Substitutions in a nanobody designed against a Bacillus oxidoreductase

The target was a Bacillus oxidoreductase of the short-chain dehydrogenase/reductase family, possibly a single domain of it.

Target sequence: MNKLKGKIALVTGASRGIGRSIALHLAQAGALVVVHYSKRKEEAESVVDQIKQDGGSAFAISADLSTFNGINKLYAMMVNLFKNI

Starting nanobody, numbered sequentially rather than by an antibody scheme: QVQLVESGGGSVQAGGSLRLSCAASGKTYSIDAYGWFRQAPGKEREGVAALNTPIGKTYYADSVKGRFTVSLDNAKNTVYLQMNSLKPEDTALYYCAASTRFSFIPLRPEEYNYWGQGTQVTVSA

Folding the sequences together gives this model.
């Protein structure tokens, strides 16, 4: 059931653990999932690949949320995403 | 891990139309963007049209906007460039490209890591 069709979900820390599981489930529900990670690029890309293999939509964004510049990077990318939809 | 093969190039008189095709194979599910680029002799390669697959947004260079249309057939993993109202200045070698990374600026060739061999388009006056 595509309960989240047409919705966008940002999942912070989504490269492993709880975040990964949330990202996979939201994509299964039909959302476009933004997979955020800080350092685990390959794991984040694996999550995106799994979502795409399952017929969903996702892409990864890196940001270091421990810094002001990293938080602003994520914010700017999300604003840009909403402007381009 | 991704291969791209262009087809559909040829010669046409100004005002004519051509449709280019680019068949993708390999790990096509990993592709976040398809782009069409062109290079005329003595000029730099320039972005013509692109498609961002996760959001379905298309992008066009100002010089082709309204005349060219990029599209994707997911079932065939084939991206097309429909070129209408062709002009002699559209003459170039046209390349298909793919990226496995999302980009908000997908008309820049630096964003692409897979490239086809190119197909020639010649538009005579």
């Amino acid at each position: 059931m595509n309960k989240l069709k047409g919705k966008i979900a940002l999942v912070t820390g989504a490269s492993r653990g709880i975040g990964r599981s949330i990202a996979l489930h939201l994509a299964q529900a039909g959302a476009l999932v933004v997979v955020h990670y800080s350092k685990r690029k390959e794991e984040a890309e694996s999550v995106v690949d799994q979502i795409k293999q399952d017929g969903g939509s996702a892409f990864a964004i890196s940001a270091d949320l421990s810094t002001f510049n990293g938080i602003n990077k994520l914010y700017a990318m999300m604003v840009n995403l909403f402007k381009n939809i | 891990q991704v291969q791209l093969v262009e087809s559909g190039g040829g010669s046409v008189q100004a005002g004519g139309s051509l449709r280019l095709s680019c068949a993708a194979s390999g790990k096509t599910y990993s592709i976040d963007a398809y782009g069409w680029f062109r290079q005329a002799p003595g000029k730099e390669r320039e972005g013509v049209a692109a498609l961002n697959t996760p959001i379905g947004k298309t992008y066009y260079a100002d010089s082709v906007k309204g005349r060219f249309t990029v599209s994707l057939d997911n079932a065939k993993n084939t991206v097309y460039l429909q070129m209408n109202s062709l002009k002699p200045e559209d003459t170039a070698l046209y390349y298909c490209a793919a990226s496995t990374r999302f980009s908000f600026i997908p008309l820049r060739p630096e964003e692409y890591n897979y490239w086809g061999q190119g197909t020639q388009v010649t538009v005579s006056a």

All structures and binding outcomes reported here were computed, not measured.

Once F102L was made in the binder's CDR3, the predicted interaction with the target was undermined. F102 had rested against F59 on a target strand, whereas the leucine mutant could not be placed reliably. A smaller, non-aromatic side chain probably could not replace the ring-to-ring contact. The starting design remained the incumbent.

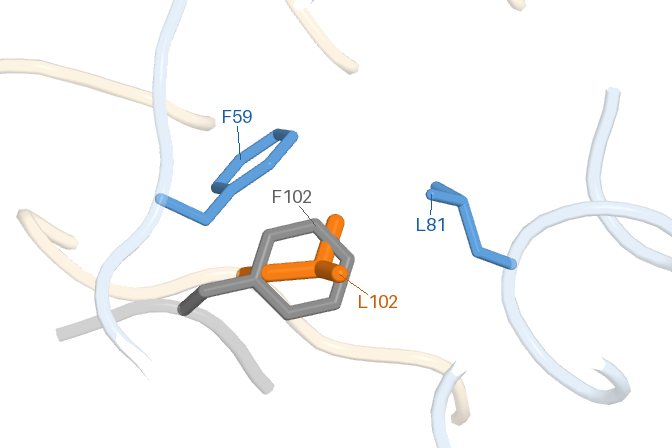
F102L beside target F59 and L81, with the old side chain gray, the new one orange and target residues blue. Throughout, dashed lines are the polar contacts of just the one model drawn; a bond that most other predictions lack is treated as absent in the text.

Seemingly, the D32Y mutant's predicted affinity was far lower than the incumbent's. Binder D32, in CDR1, had formed a salt bridge with K52 on a target helix. Tyrosine removed the negative charge and added bulk, either of which could explain why no dependable binding mode emerged.

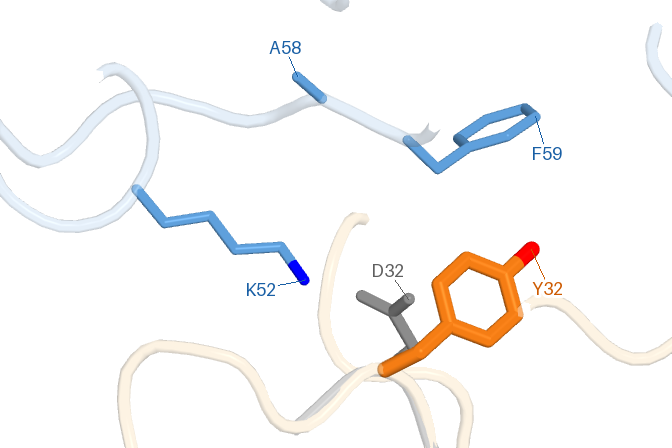
D32Y laid onto the earlier design's pose, with target K52, A58 and F59.

The CDR2 substitutions P54V, I55Y and K57R together strengthened predicted binding. Binder P54 had lain against target F59, while V54 met target L32. Y55 settled onto target L81 and N84, which isoleucine had only grazed. R57 kept the lysine's packing against N84 and added hydrogen bonds to that residue and to the target backbone at K83 and N84, as suits a guanidinium group near the end of a helix. Binder Y59 also gained a hydrogen bond to N84, and binder R101 was no longer close to the like-charged target K41. No single substitution could be credited, and all three were carried into the new incumbent.

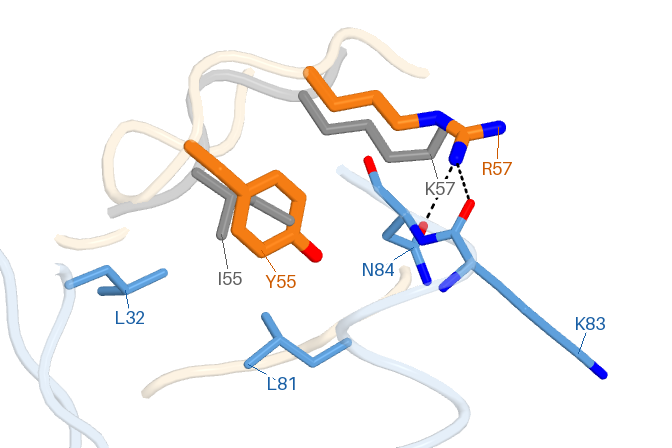
I55Y and K57R with target L32, L81, K83 and N84.

With Y59D in the binder's CDR2, the modelled interaction was weakened. The tyrosine had hydrogen-bonded to target N84, but aspartate made no lasting contact, and binder R57 lost its bonds to the backbone of target K83 and N84. The tyrosine may have both reached the target and helped to position the arginine.

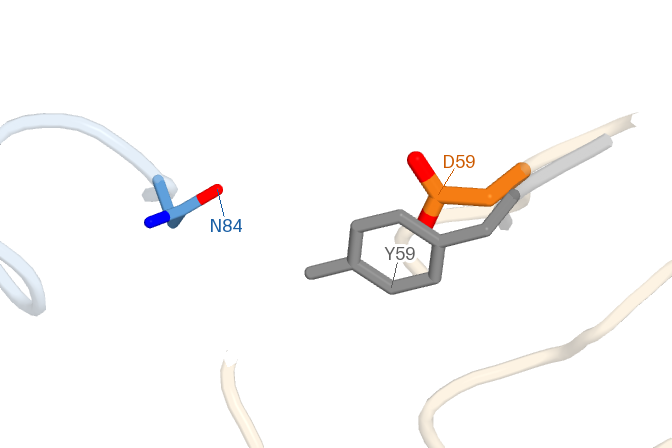
Y59D with target N84.

The F104L mutant appeared to have much lower predicted affinity than the incumbent. Binder F104, in CDR3, had covered target M77, N80, L81 and N84 along one helix face, whereas leucine retained only N80 and N84. Binder Y55 also came away from L81 and N84, and R57 lost its backbone bond to target K83. The phenyl ring seemed necessary to reach the hydrophobic part of this face.

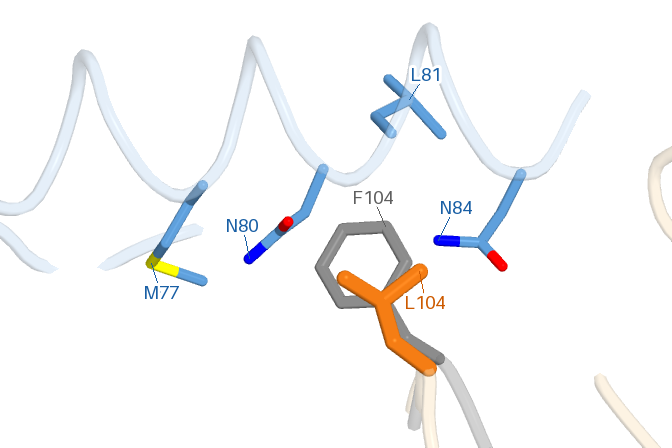
F104L with target M77, N80, L81 and N84.

Y29Q in the binder's CDR1, combined with F102Y and F104L in CDR3, greatly weakened predicted binding. Y29 had lain against target K52 and Q53, F102 against target F59, and F104 against the helix face around L81. The mutant had no credible pose. F104L had been costly alone, so the result said little about the other two substitutions.

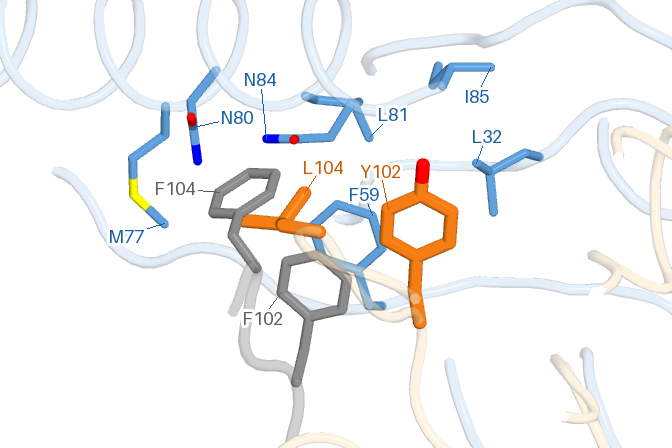
F104L and F102Y with target L32, F59, M77, N80, L81, N84 and I85.

Once I105R was introduced into CDR3, the computed interaction was strengthened. Neither isoleucine nor arginine touched the target consistently, so the contacts did not explain the gain. A charged residue may simply have suited this loop position better than a hydrophobic one. The mutant became the incumbent.

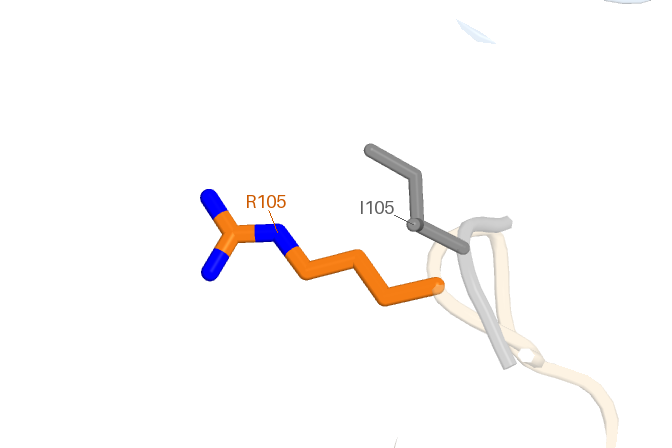
I105R, with no target residue close enough to be drawn.

For the mutant combining D32T, Y55F and F104S, predicted affinity was far below the incumbent's. The substitutions removed the charge that paired with target K52, the hydroxyl of a tyrosine lying on target L81, N84 and I85, and the ring that spanned the neighboring helix face. No reliable complex was obtained, and the loss could not be apportioned among them.

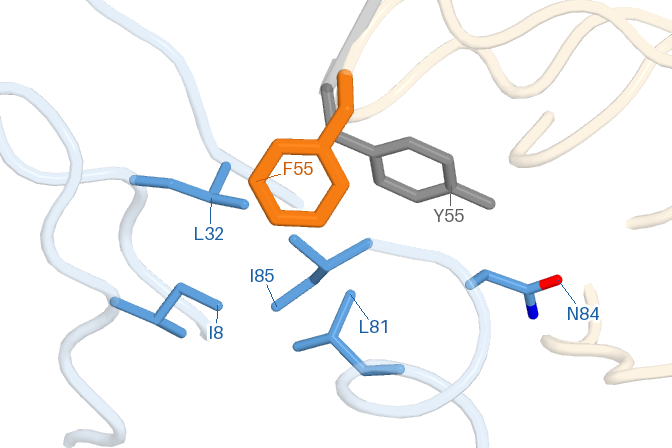
Y55F with target I8, L32, L81, N84 and I85.

The CDR2 substitution V54Y sharply weakened predicted binding. Valine had contacted target L32, and tyrosine extended this to target S57 and I85. Binder F102 also gained target L81. However, binder Y55 left L81 and N84 for target G6, and R57 lost a hydrogen bond to N84. The larger side chain apparently won its contacts by displacing its neighbors.

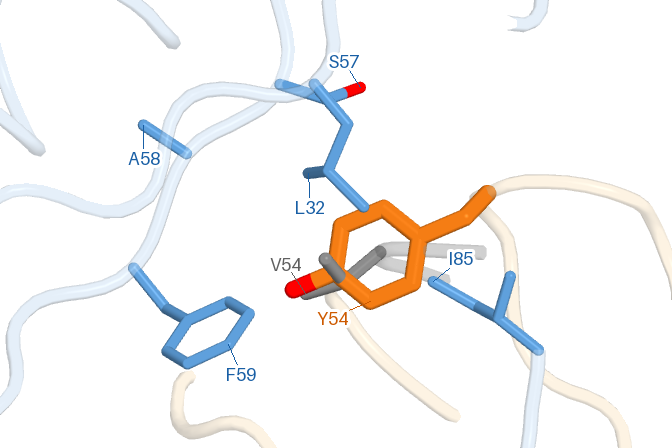
V54Y with target L32, S57, A58, F59 and I85.

When Y29T, R57Y and F104I were made together, the predicted interaction was severely undermined. The binder gave up the ring against target K52 and Q53, the arginine bonded to target K83 and N84, and the ring over target M77 and L81. The mutant could not be positioned with confidence. Isoleucine may have shared leucine's shortcoming at position 104, but its effect was not isolated.

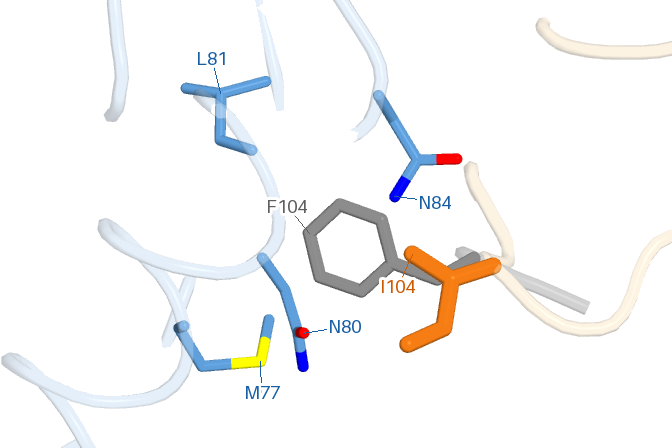
F104I laid onto the earlier design's pose, with target M77, N80, L81 and N84.

Seemingly, the Y55D mutant's computed affinity was much lower than the incumbent's. Binder Y55 had packed against target L81, N84 and I85, and with aspartate no convincing pose was found. A short, charged side chain was probably a poor match for this largely hydrophobic patch.

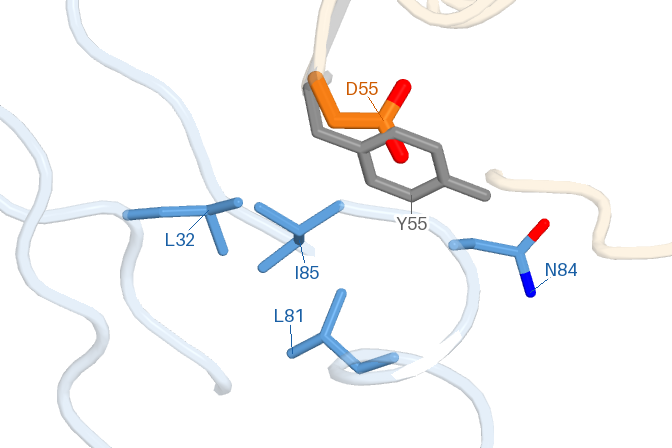
Y55D laid onto the earlier design's pose, with target L32, L81, N84 and I85.

The CDR3 substitution F102Y, on its own, greatly weakened predicted binding. Tyrosine kept the contact with target F59 and added L81, while binder T100 gained a backbone hydrogen bond to target K52. Yet binder Y55 lost L81, and binder F104 lost target N84. Even one added hydroxyl seemed to crowd the adjacent rings, or to be poorly accommodated in nonpolar surroundings.

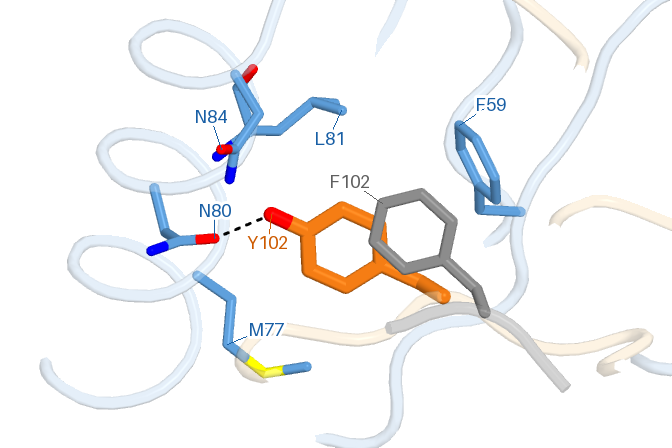
F102Y with target F59, M77, N80, L81 and N84.

Once Y59E was made in the binder, the modelled interaction was strongly undermined. Glutamate, like aspartate, failed to replace the tyrosine's hydrogen bond to target N84. Binder Y29, R57 and F104 lost contacts with target K52, K83 and N84, respectively. Binder V54 picked up target F59, but R101 again approached the positive charge of target K41. Since the longer acid did not help, the tyrosine's ring or its neutrality probably mattered.

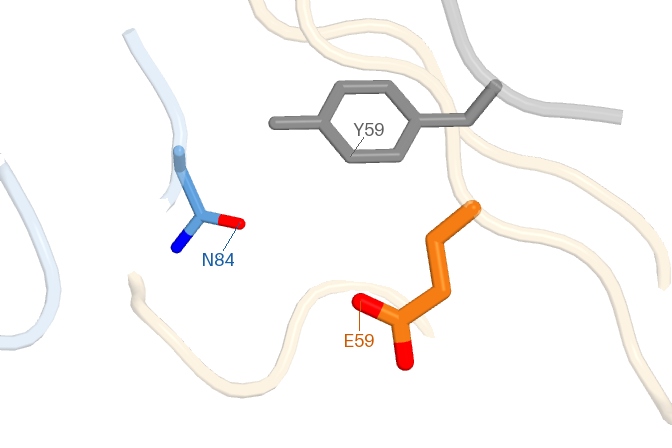
Y59E with target N84.

The mutant carrying Y29S, Y55I and T100L had far lower predicted affinity than the incumbent. Binder S29 lost the tyrosine's contacts with target K52 and Q53, and I55 kept target L81 and I85 but not N84. L100 made a backbone hydrogen bond to K52, which threonine had only brushed. The binder shifted, and its R101 formed salt bridges with target E45 and D49, while R57 lost its bonds to the target backbone and Y59 its bond to N84. The new ion pairs apparently did not compensate, although no one substitution could be blamed.

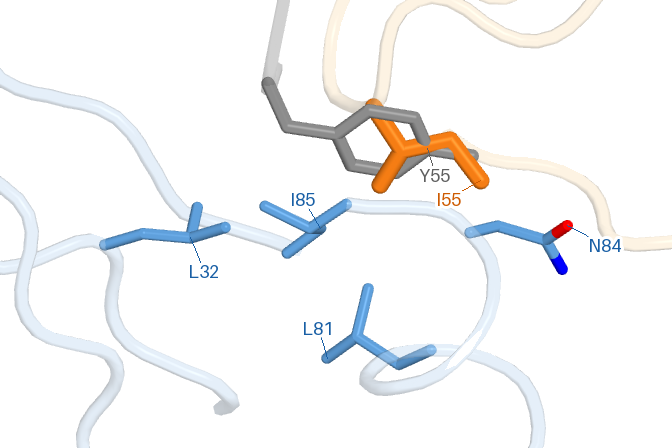
Y55I with target L32, L81, N84 and I85.

The CDR1 substitution S30D markedly weakened predicted binding. Binder S30 had made a backbone hydrogen bond to target K52, and the mutant yielded no trustworthy pose. An acid near a lysine might have looked attractive, but a second negative charge close to binder D32 may have disturbed the loop.

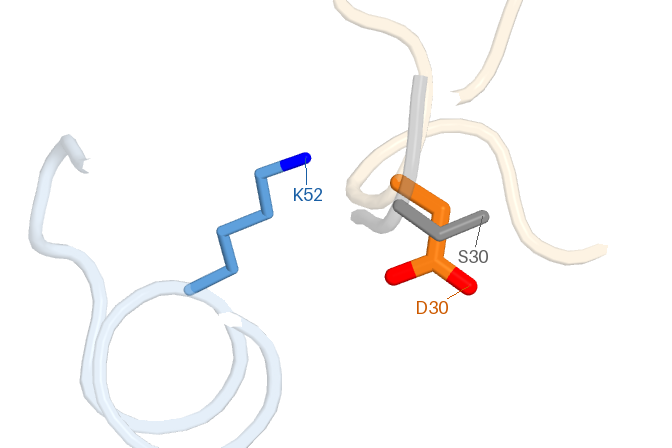
S30D with target K52.

With P106V in CDR3, the predicted interaction was strengthened. Neither residue made a persistent target contact. Elsewhere, binder V54 gained a backbone hydrogen bond to target S57, while binder R57 lost one of its hydrogen bonds to target N84. Removing proline's constraint may have let the loops settle differently, but the contacts gave no direct explanation. This mutant became the incumbent.

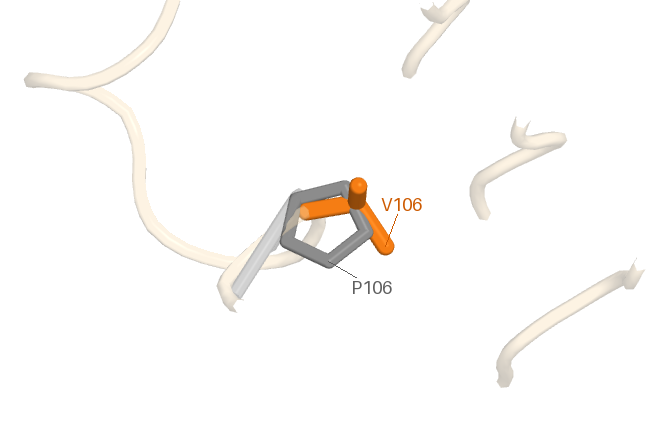
P106V, with no target residue close enough to be drawn.

The V54W mutant's expected affinity was far lower than the incumbent's. Valine had offered packing on target L32 and a backbone bond to target S57. Tryptophan packed against both, as well as target F59 and I85, and binder F102 gained L81. Binder Y55 again moved off L81 and N84, now meeting target G6 and the backbone of K7, and binder Y59 lost its bond to N84. As with tyrosine, excess bulk seemed to dislodge CDR2.

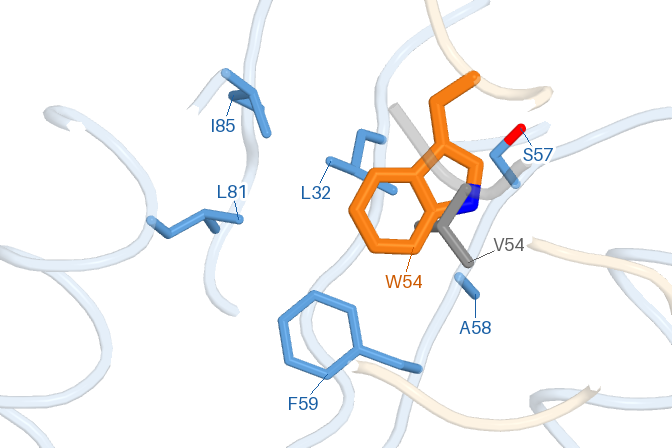
V54W with target L32, S57, A58, F59, L81 and I85.

The CDR3 substitution F102W greatly weakened predicted binding. Tryptophan retained target F59 and reached L81, but binder V54 lost its backbone hydrogen bond to target S57. With leucine and tyrosine also disfavored, this site appeared to require a close match to phenylalanine in size and shape.

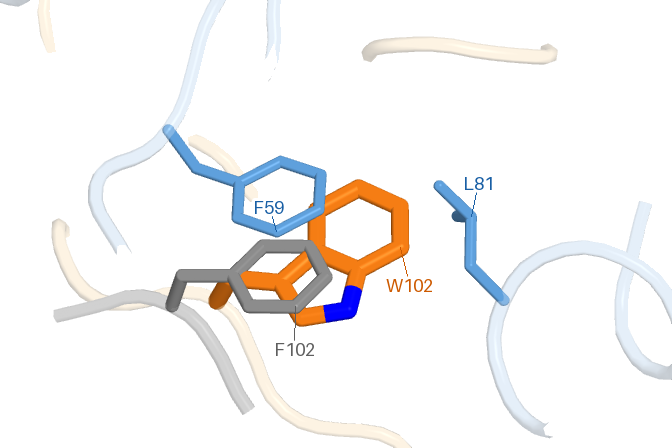
F102W with target F59 and L81.

The best design overall carried P54V, I55Y, K57R, I105R and P106V. It was predicted to bind far better than the starting nanobody, with a confidently modelled interface.

Final sequence: QVQLVESGGGSVQAGGSLRLSCAASGKTYSIDAYGWFRQAPGKEREGVAALNTVYGRTYYADSVKGRFTVSLDNAKNTVYLQMNSLKPEDTALYYCAASTRFSFRVLRPEEYNYWGQGTQVTVSA

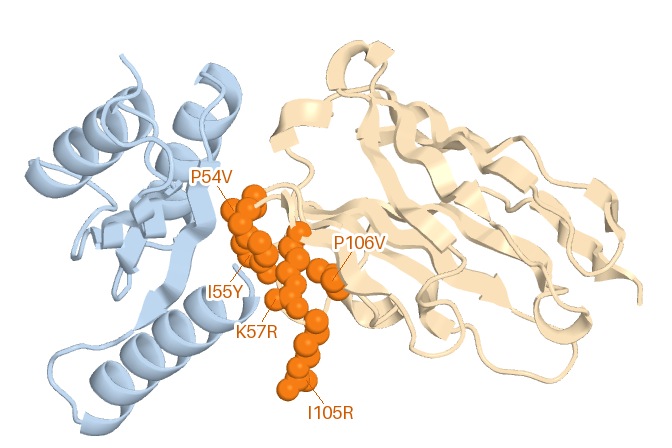
The final complex, with the target pale blue, the binder pale orange and side chains that differ from the start as orange spheres.

Taken together, the predictions favored a binder with phenylalanine at position 102 against target F59 and at 104 across target M77, N80, L81 and N84. In CDR2, they favored a compact hydrophobic residue at 54 against target L32, tyrosine at 55 on L81 and N84, arginine at 57 bonding to the backbone of K83 and N84, and tyrosine at 59 bonding to N84. In CDR1, target K52 was served by the negative charge of binder D32 and the ring of Y29, although Y29 was only ever changed alongside other residues. Arginine at 105 and valine at 106 helped without steady target contact. The predictions disfavored large aromatics at binder position 54, acids at 30, 55 and 59, tyrosine at 32, and every tested replacement of either phenylalanine. Added contacts brought no predicted benefit when they came at the expense of the binder's hold on target L81 and N84.